Designing a minibinder against a Campylobacterales plasmid stabilization protein

Target sequence: MLKVLFSKTATDNLISQALYIFEQTQSIELSDKYLDDMKEYIVTTLSEFPKAGRPSEELAPNTRKLVYQGYSIIYRIAEKQIEILTLYRENMPKMGV

Starting binder sequence: SAEEFVEETKEEASENPNSVEAIYNFIRGKVEYMKGRGFSEEEIQEYEKEMAEIMKNNGLAEAAKKLIEAYEEIKAQ

Structure prediction before any mutation:
């Protein structure tokens, strides 16, 4: 079973979202649950199905994109591990209607 | 130690202005400390509300500064 490793950038992205949840809910317990649920989904899904995300060569060579609850998880399948490279919210406004 | 935590947070904020991990761990650590000392849920919720408002009103970098300043004031008592 492949290990799933989070880059410093991906870790900071996750924690930034947890802090956003904390800001909105005023509950560190809810923020921890969000953080744990997100990590568990990523690890469980990609350990079992490394190719669950679609190729994202437009972002960088040899990367894949997994989408979960409005977040994009950009990762790479290496020989002995899965590397989570960055994570961001999908629903950022790019254009008006 | 408390001094080591403050120094590490200052270093991370100075070298990486988005040191979110230090801020998050500080808040979580304080809540865990309060639970272990028998603070009421209301007291814990009041702390959480205060910290969330600092973050909302001041942004992340300024929240980190205020957390460090608050810690140093408590220590200086």

The target is a plasmid stabilization protein from Campylobacterales, or possibly one domain of it. The site is mostly helical, with hydrophobic Ile15, Ala18, Leu19, Phe22 and Ile28 among polar residues such as Asp12, Ser16, Glu23, Gln26 and Asp32. The 77-residue binder meets it with helices 2 and 3. All structures and binding outcomes here are computer predictions, not measurements. Each round makes one change to the current lead, the best binder so far.

1. Q: How does the binder with methionine in place of Tyr24 compare with the starting design? A: It is predicted to bind far more weakly. From helix 2, the tyrosine lies against target Ile15, Ala18, Leu19, Ile28, Ser31 and Leu35 and hydrogen-bonds to the side chain and backbone of Asp32. The variant cannot be placed reliably, perhaps because methionine offers neither a broad ring nor a hydroxyl. Tyr24 stays.

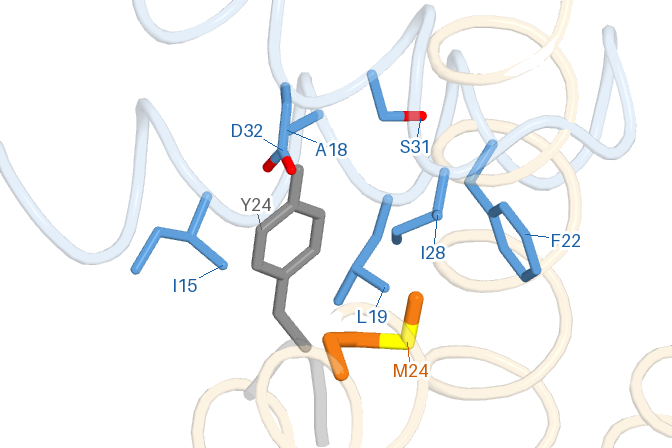
Methionine (orange) in place of Tyr24 (gray), overlaid on the earlier pose, with target residues including Ile15, Leu19 and Asp32 in blue. Only one of the repeated predictions is pictured each time, with dashes for its possible hydrogen bonds; the discussion ignores those that don't recur across predictions.

2. Q: Is binding preserved, improved or reduced with arginine in place of Glu48? A: Greatly reduced, by prediction. This helix 3 glutamate rests on target Phe22 and hydrogen-bonds to the backbone of target Ile28. Arginine is longer, oppositely charged and unable to accept such a bond, which may explain why no dependable binding arrangement emerges. The change is dropped.

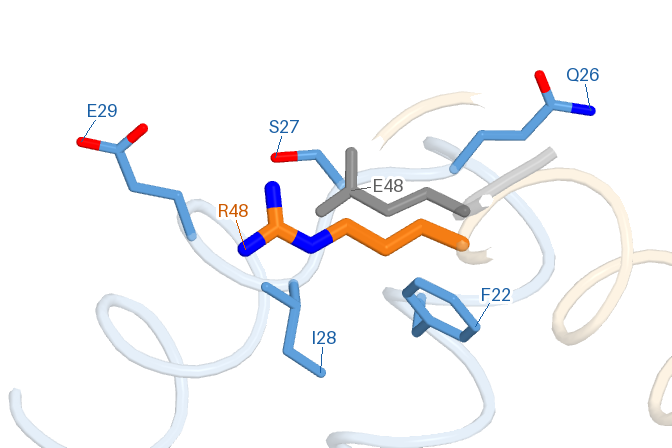
Arginine in place of Glu48, overlaid on the earlier pose near target Phe22 and Ile28.

3. Q: Does tyrosine in place of Val20 leave affinity intact? A: No, predicted affinity drops. Valine, on helix 2, touches target Asp12, Ile15 and Leu19. Tyrosine keeps Leu19 but trades the others for Ser16, while binder Asn18 gains a hydrogen bond to target Lys8. The ring may be too bulky to settle against Ile15, and it is not kept.

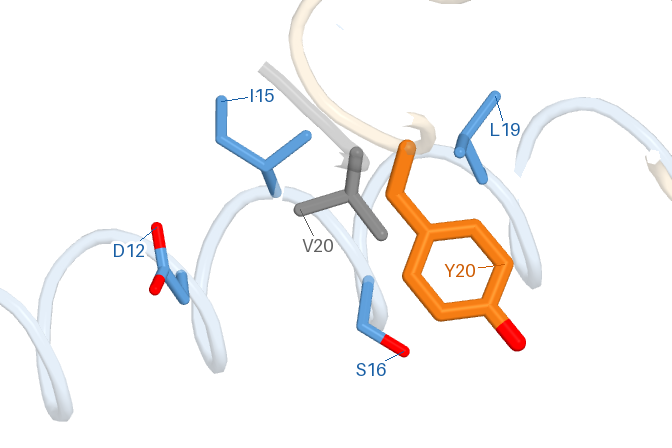
Tyrosine in place of Val20, beside target Asp12, Ile15, Ser16 and Leu19.

4. Q: Could lysine in place of Ile27 boost affinity? A: No, it is expected to reduce binding sharply. This helix 2 isoleucine sits against target Phe22 and Ile28. The variant has no convincing pose, plausibly because burying a charge against these hydrophobic side chains is costly. Ile27 remains.

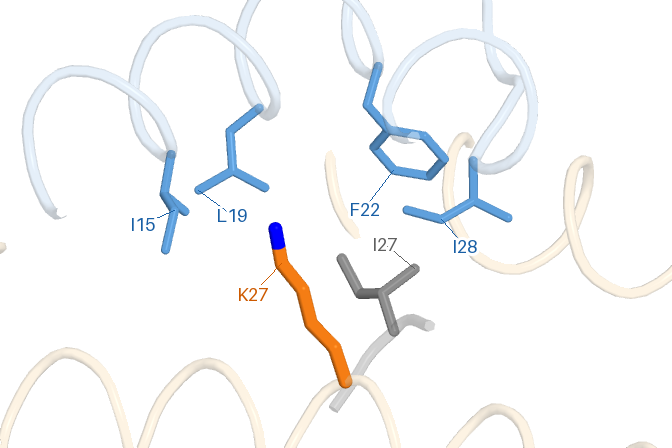
Lysine in place of Ile27, overlaid on the earlier pose near target Phe22 and Ile28.

5. Q: How does the variant with glutamine in place of Met51 bind, compared with the current lead? A: Far more weakly, as modelled. The methionine reaches from helix 3 to target Phe22. Glutamine is similar in length but polar, so it is probably a poor partner for the aromatic ring. The variant's placement is uncertain, and it is set aside.

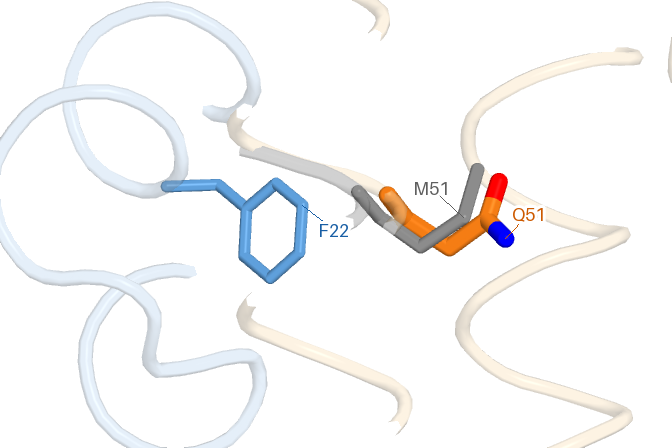
Glutamine in place of Met51, with target Phe22.

6. Q: Is binding preserved, improved or reduced with leucine in place of Glu21? A: Preserved, according to the prediction. The helix 2 glutamate touches target Ile15 and lies near the like charge of target Asp12. Leucine keeps the contact and removes the charge, so any repulsion seems to cost little. The current lead keeps Glu21.

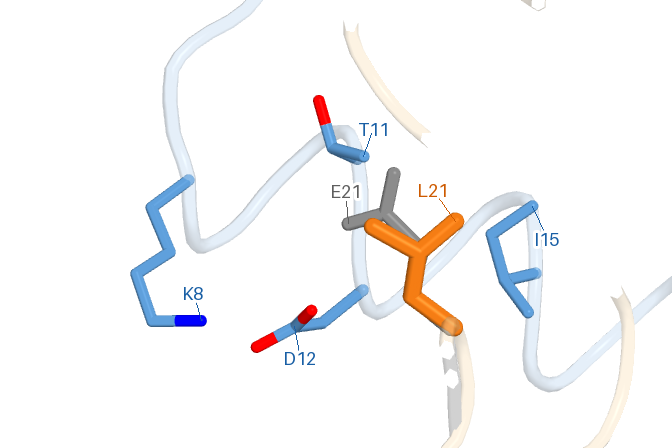
Leucine in place of Glu21, near target Asp12 and Ile15.

7. Q: Does isoleucine in place of Glu48 leave affinity intact? A: No, computed affinity falls steeply. A hydrophobic side chain could in principle suit target Phe22, but it cannot replace glutamate's hydrogen bond to the backbone of target Ile28. That may be why the variant finds no reliable fit. It is discarded.

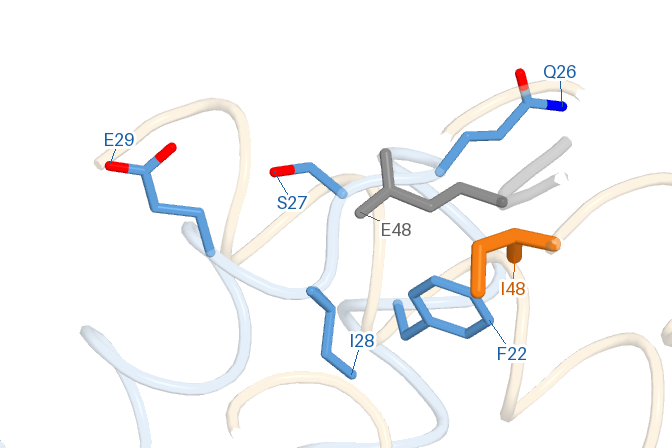
Isoleucine in place of Glu48, overlaid on the earlier pose near target Phe22 and Ile28.

8. Q: Could glutamate in place of Lys66 strengthen binding? A: No, predicted binding stays about level. Neither residue makes steady contact with the target from this helix 4 position, which probably explains why charge reversal is tolerated. Binder Glu21 loses touch with target Ile15 at no evident cost. Lys66 stays.

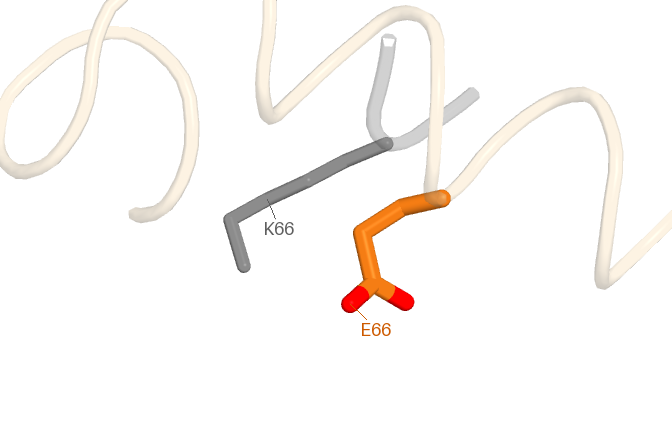
Glutamate in place of Lys66, with no target residue near enough to draw.

9. Q: How does the variant with phenylalanine in place of Glu48 compare with the current lead? A: It is predicted to bind far more weakly. An aromatic ring might have paired with target Phe22, yet no trustworthy pose results. Like arginine and isoleucine, phenylalanine cannot accept a hydrogen bond from the backbone of target Ile28, suggesting a shared cause. Glu48 is retained.

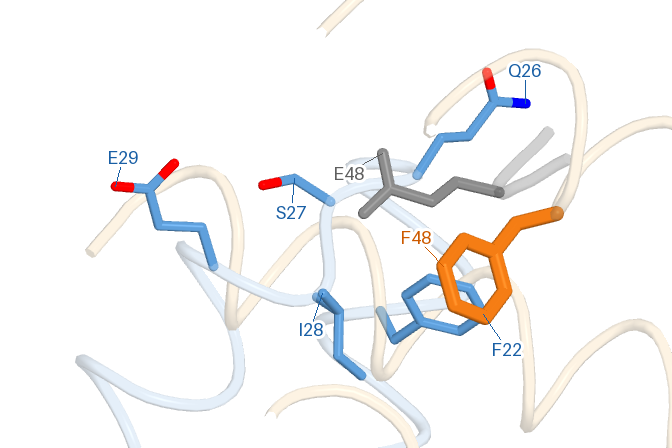
Phenylalanine in place of Glu48, overlaid on the earlier pose near target Phe22, Gln26 and Ile28.

10. Q: Is binding preserved, improved or reduced with proline in place of Val20? A: Greatly improved, by prediction. Of valine's partners, target Asp12, Ile15 and Leu19, proline keeps only Ile15. Binder Met55 now touches target Glu23, and binder Lys56 loses its backbone hydrogen bond to that residue. These contacts do not readily explain the gain, though proline's rigid ring may steady the start of helix 2. This variant becomes the current lead.

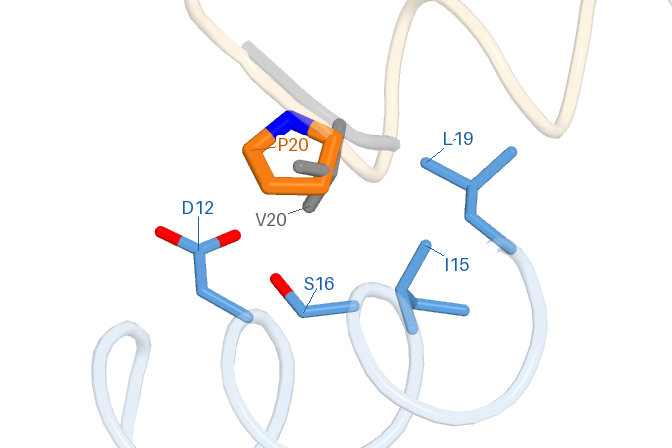
Proline in place of Val20, beside target Asp12, Ile15 and Leu19.

11. Q: Does alanine in place of Thr9 leave affinity intact? A: No, modelled affinity drops sharply. Neither residue steadily contacts the target from helix 1. At target Glu23, binder Lys56 regains its backbone hydrogen bond and binder Met55 loses contact, reversing the shifts of round 10. Threonine may support the binder's fold, but the cause is unclear. Thr9 stays.

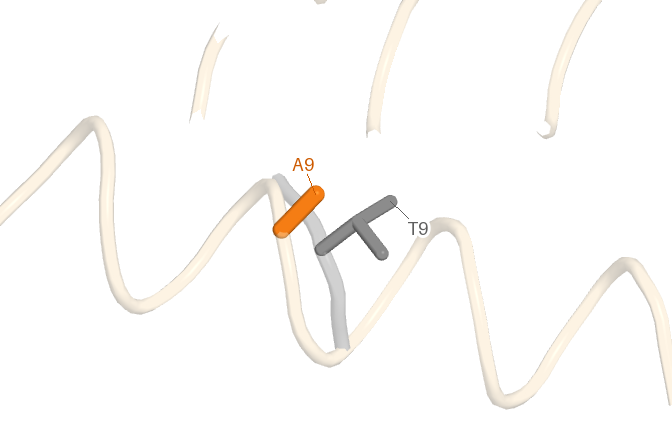
Alanine in place of Thr9, with no target residue close enough to show.

12. Q: Could arginine in place of Tyr24 boost affinity? A: No, it is expected to weaken binding greatly. Arginine could in principle pair with target Asp32, but it probably substitutes poorly for a ring lying against target Ile15, Ala18, Leu19 and Ile28. As with methionine, the binding arrangement is uncertain, and Tyr24 is kept.

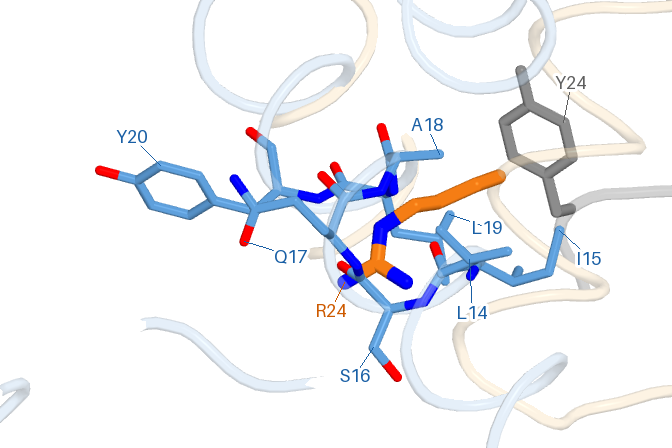
Arginine in place of Tyr24, overlaid on the earlier pose near target Ile15, Ala18 and Leu19.

13. Q: How does the variant with leucine in place of Ala70 bind, compared with the current lead? A: More tightly, as computed. This helix 4 position has no steady target contact before or after, so the interface offers no direct explanation. The larger hydrophobic side chain may improve the binder's internal packing. Leu70 joins Pro20 in the current lead.

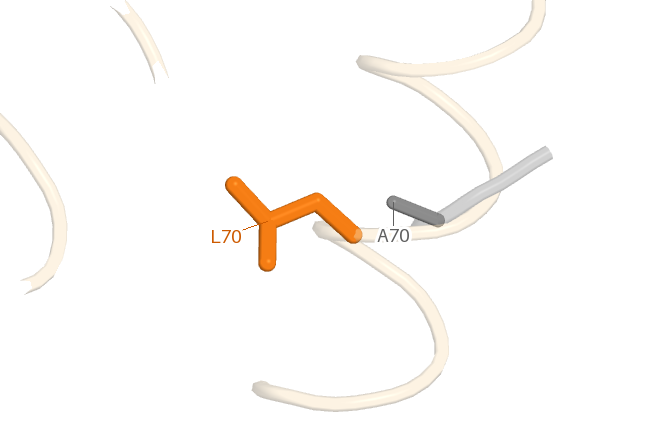
Leucine in place of Ala70, with no target residue within drawing range.

14. Q: Is binding preserved, improved or reduced with methionine in place of Arg28? A: Much reduced, in the model. This helix 2 arginine forms a salt bridge with target Asp32. Methionine is long but uncharged, and the variant cannot be positioned with confidence, suggesting that the charge pair helps anchor the binder. Arg28 remains.

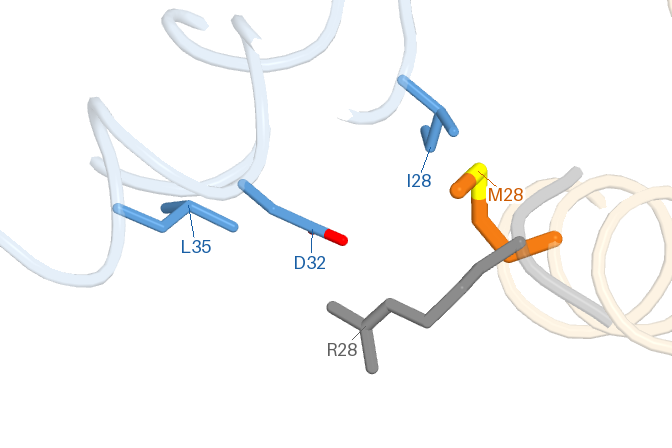
Methionine in place of Arg28, overlaid on the earlier pose near target Ile28, Asp32 and Leu35.

15. Q: Does alanine in place of Gly36 leave affinity intact? A: Yes, predicted affinity is essentially intact. Alanine generally suits a helix better than glycine, but neither makes lasting contact with the target from this part of helix 2. The change is not carried forward.

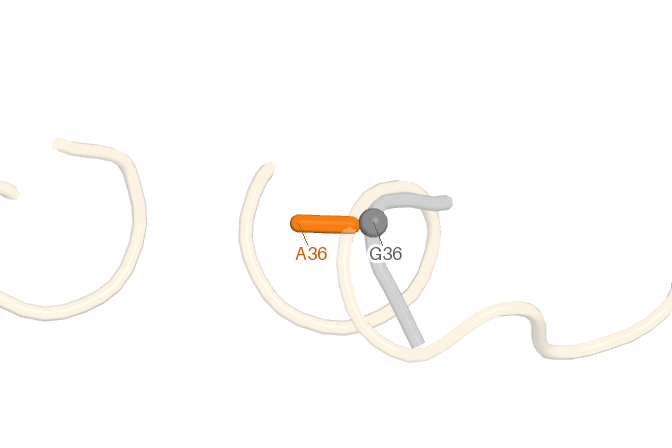
Alanine in place of Gly36, with no target residue near enough to draw.

16. Q: Could isoleucine in place of Met51 strengthen binding? A: No, it is predicted to reduce binding. Both side chains touch target Phe22, so the difference may lie in shape, with branched isoleucine fitting less well than flexible methionine. The loss is milder than with glutamine on the earlier lead, consistent with a hydrophobic preference. Met51 stays.

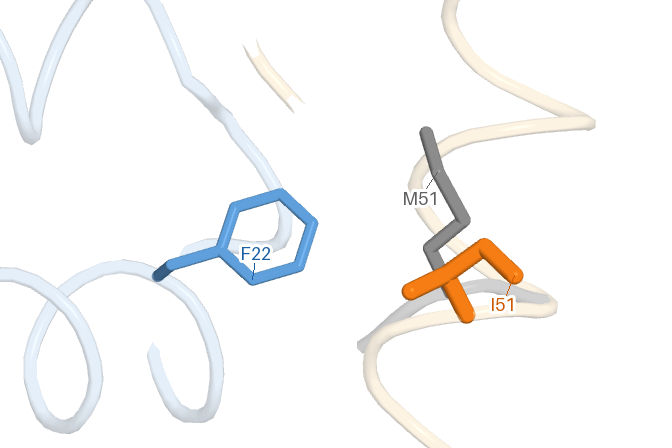
Isoleucine in place of Met51, beside target Phe22.

17. Q: How does the variant with asparagine in place of Pro20 compare with the current lead? A: Its modelled binding is far weaker. Proline rests on target Ile15, whereas asparagine hydrogen-bonds to target Ser16 and touches Leu19. Binder Lys56 also gains contact with target Glu23. These additions apparently cannot make up for losing proline's rigidity or its Ile15 contact. Pro20 is retained.

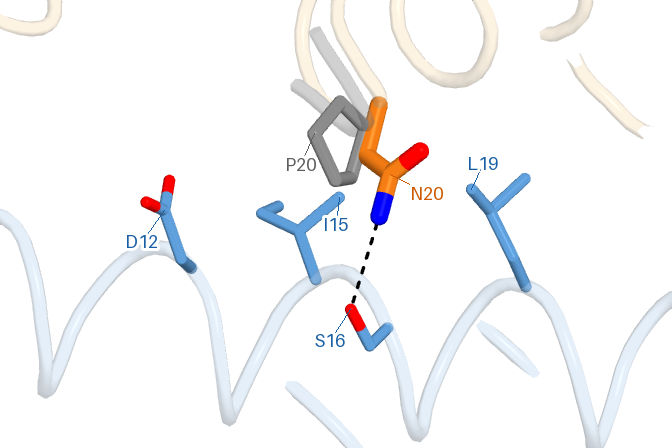
Asparagine in place of Pro20, beside target Ile15, Ser16 and Leu19.

18. Q: Is binding preserved, improved or reduced with valine in place of Ile23? A: Preserved, by prediction. This helix 2 isoleucine only grazes target Leu19, and the shorter valine has no steady contact, so little seems to be lost. Binder Tyr24 gains a hydrogen bond to target Ser31 and binder Ala52 meets target Glu23, without clear benefit. The current lead is unchanged.

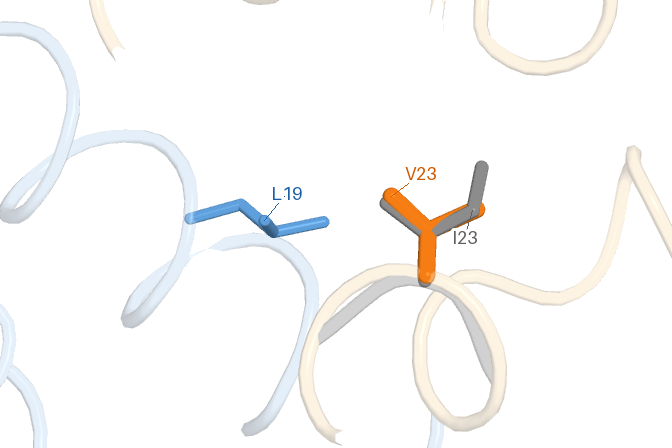
Valine in place of Ile23, with target Leu19.

The best design carries proline in place of Val20 and leucine in place of Ala70. It is predicted to bind far better than the starting design, and its interface is modelled with confidence.

Final binder sequence: SAEEFVEETKEEASENPNSPEAIYNFIRGKVEYMKGRGFSEEEIQEYEKEMAEIMKNNGLAEAAKKLIELYEEIKAQ

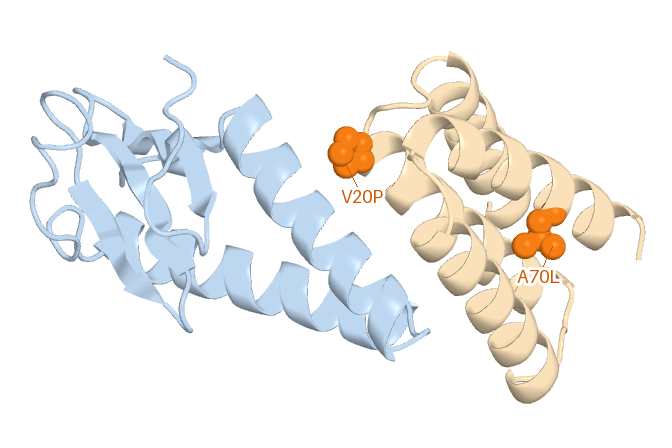
The whole final complex, with the target pale blue, the binder pale orange and the changed side chains, Pro20 and Leu70, as orange spheres.

For this target, the predictions favor a binder that covers the hydrophobic patch and anchors itself with specific polar bonds. On helix 2, that means Tyr24 lying across target Ile15, Ala18, Leu19 and Ile28 while hydrogen-bonding to Asp32, a positive Arg28 pairing with the same aspartate, and a hydrophobic Ile27 against target Phe22 and Ile28. On helix 3, it means Glu48 accepting a hydrogen bond from the target backbone and a flexible, nonpolar Met51 on target Phe22. Binder Val31, Lys49, Ala52 and Met55 complete the interface, though their preferences are untested.

The predictions also favor compact, rigid proline at binder position 20 and, away from the interface, leucine at 70 and threonine at 9 over alanine. They argue against tyrosine or asparagine at 20, losing the tyrosine at 24, charge at 27, loss of charge at 28, basic or hydrophobic residues at 48, and a polar or branched side chain at 51. The changes tried at binder positions 21, 23, 36 and 66 make little predicted difference.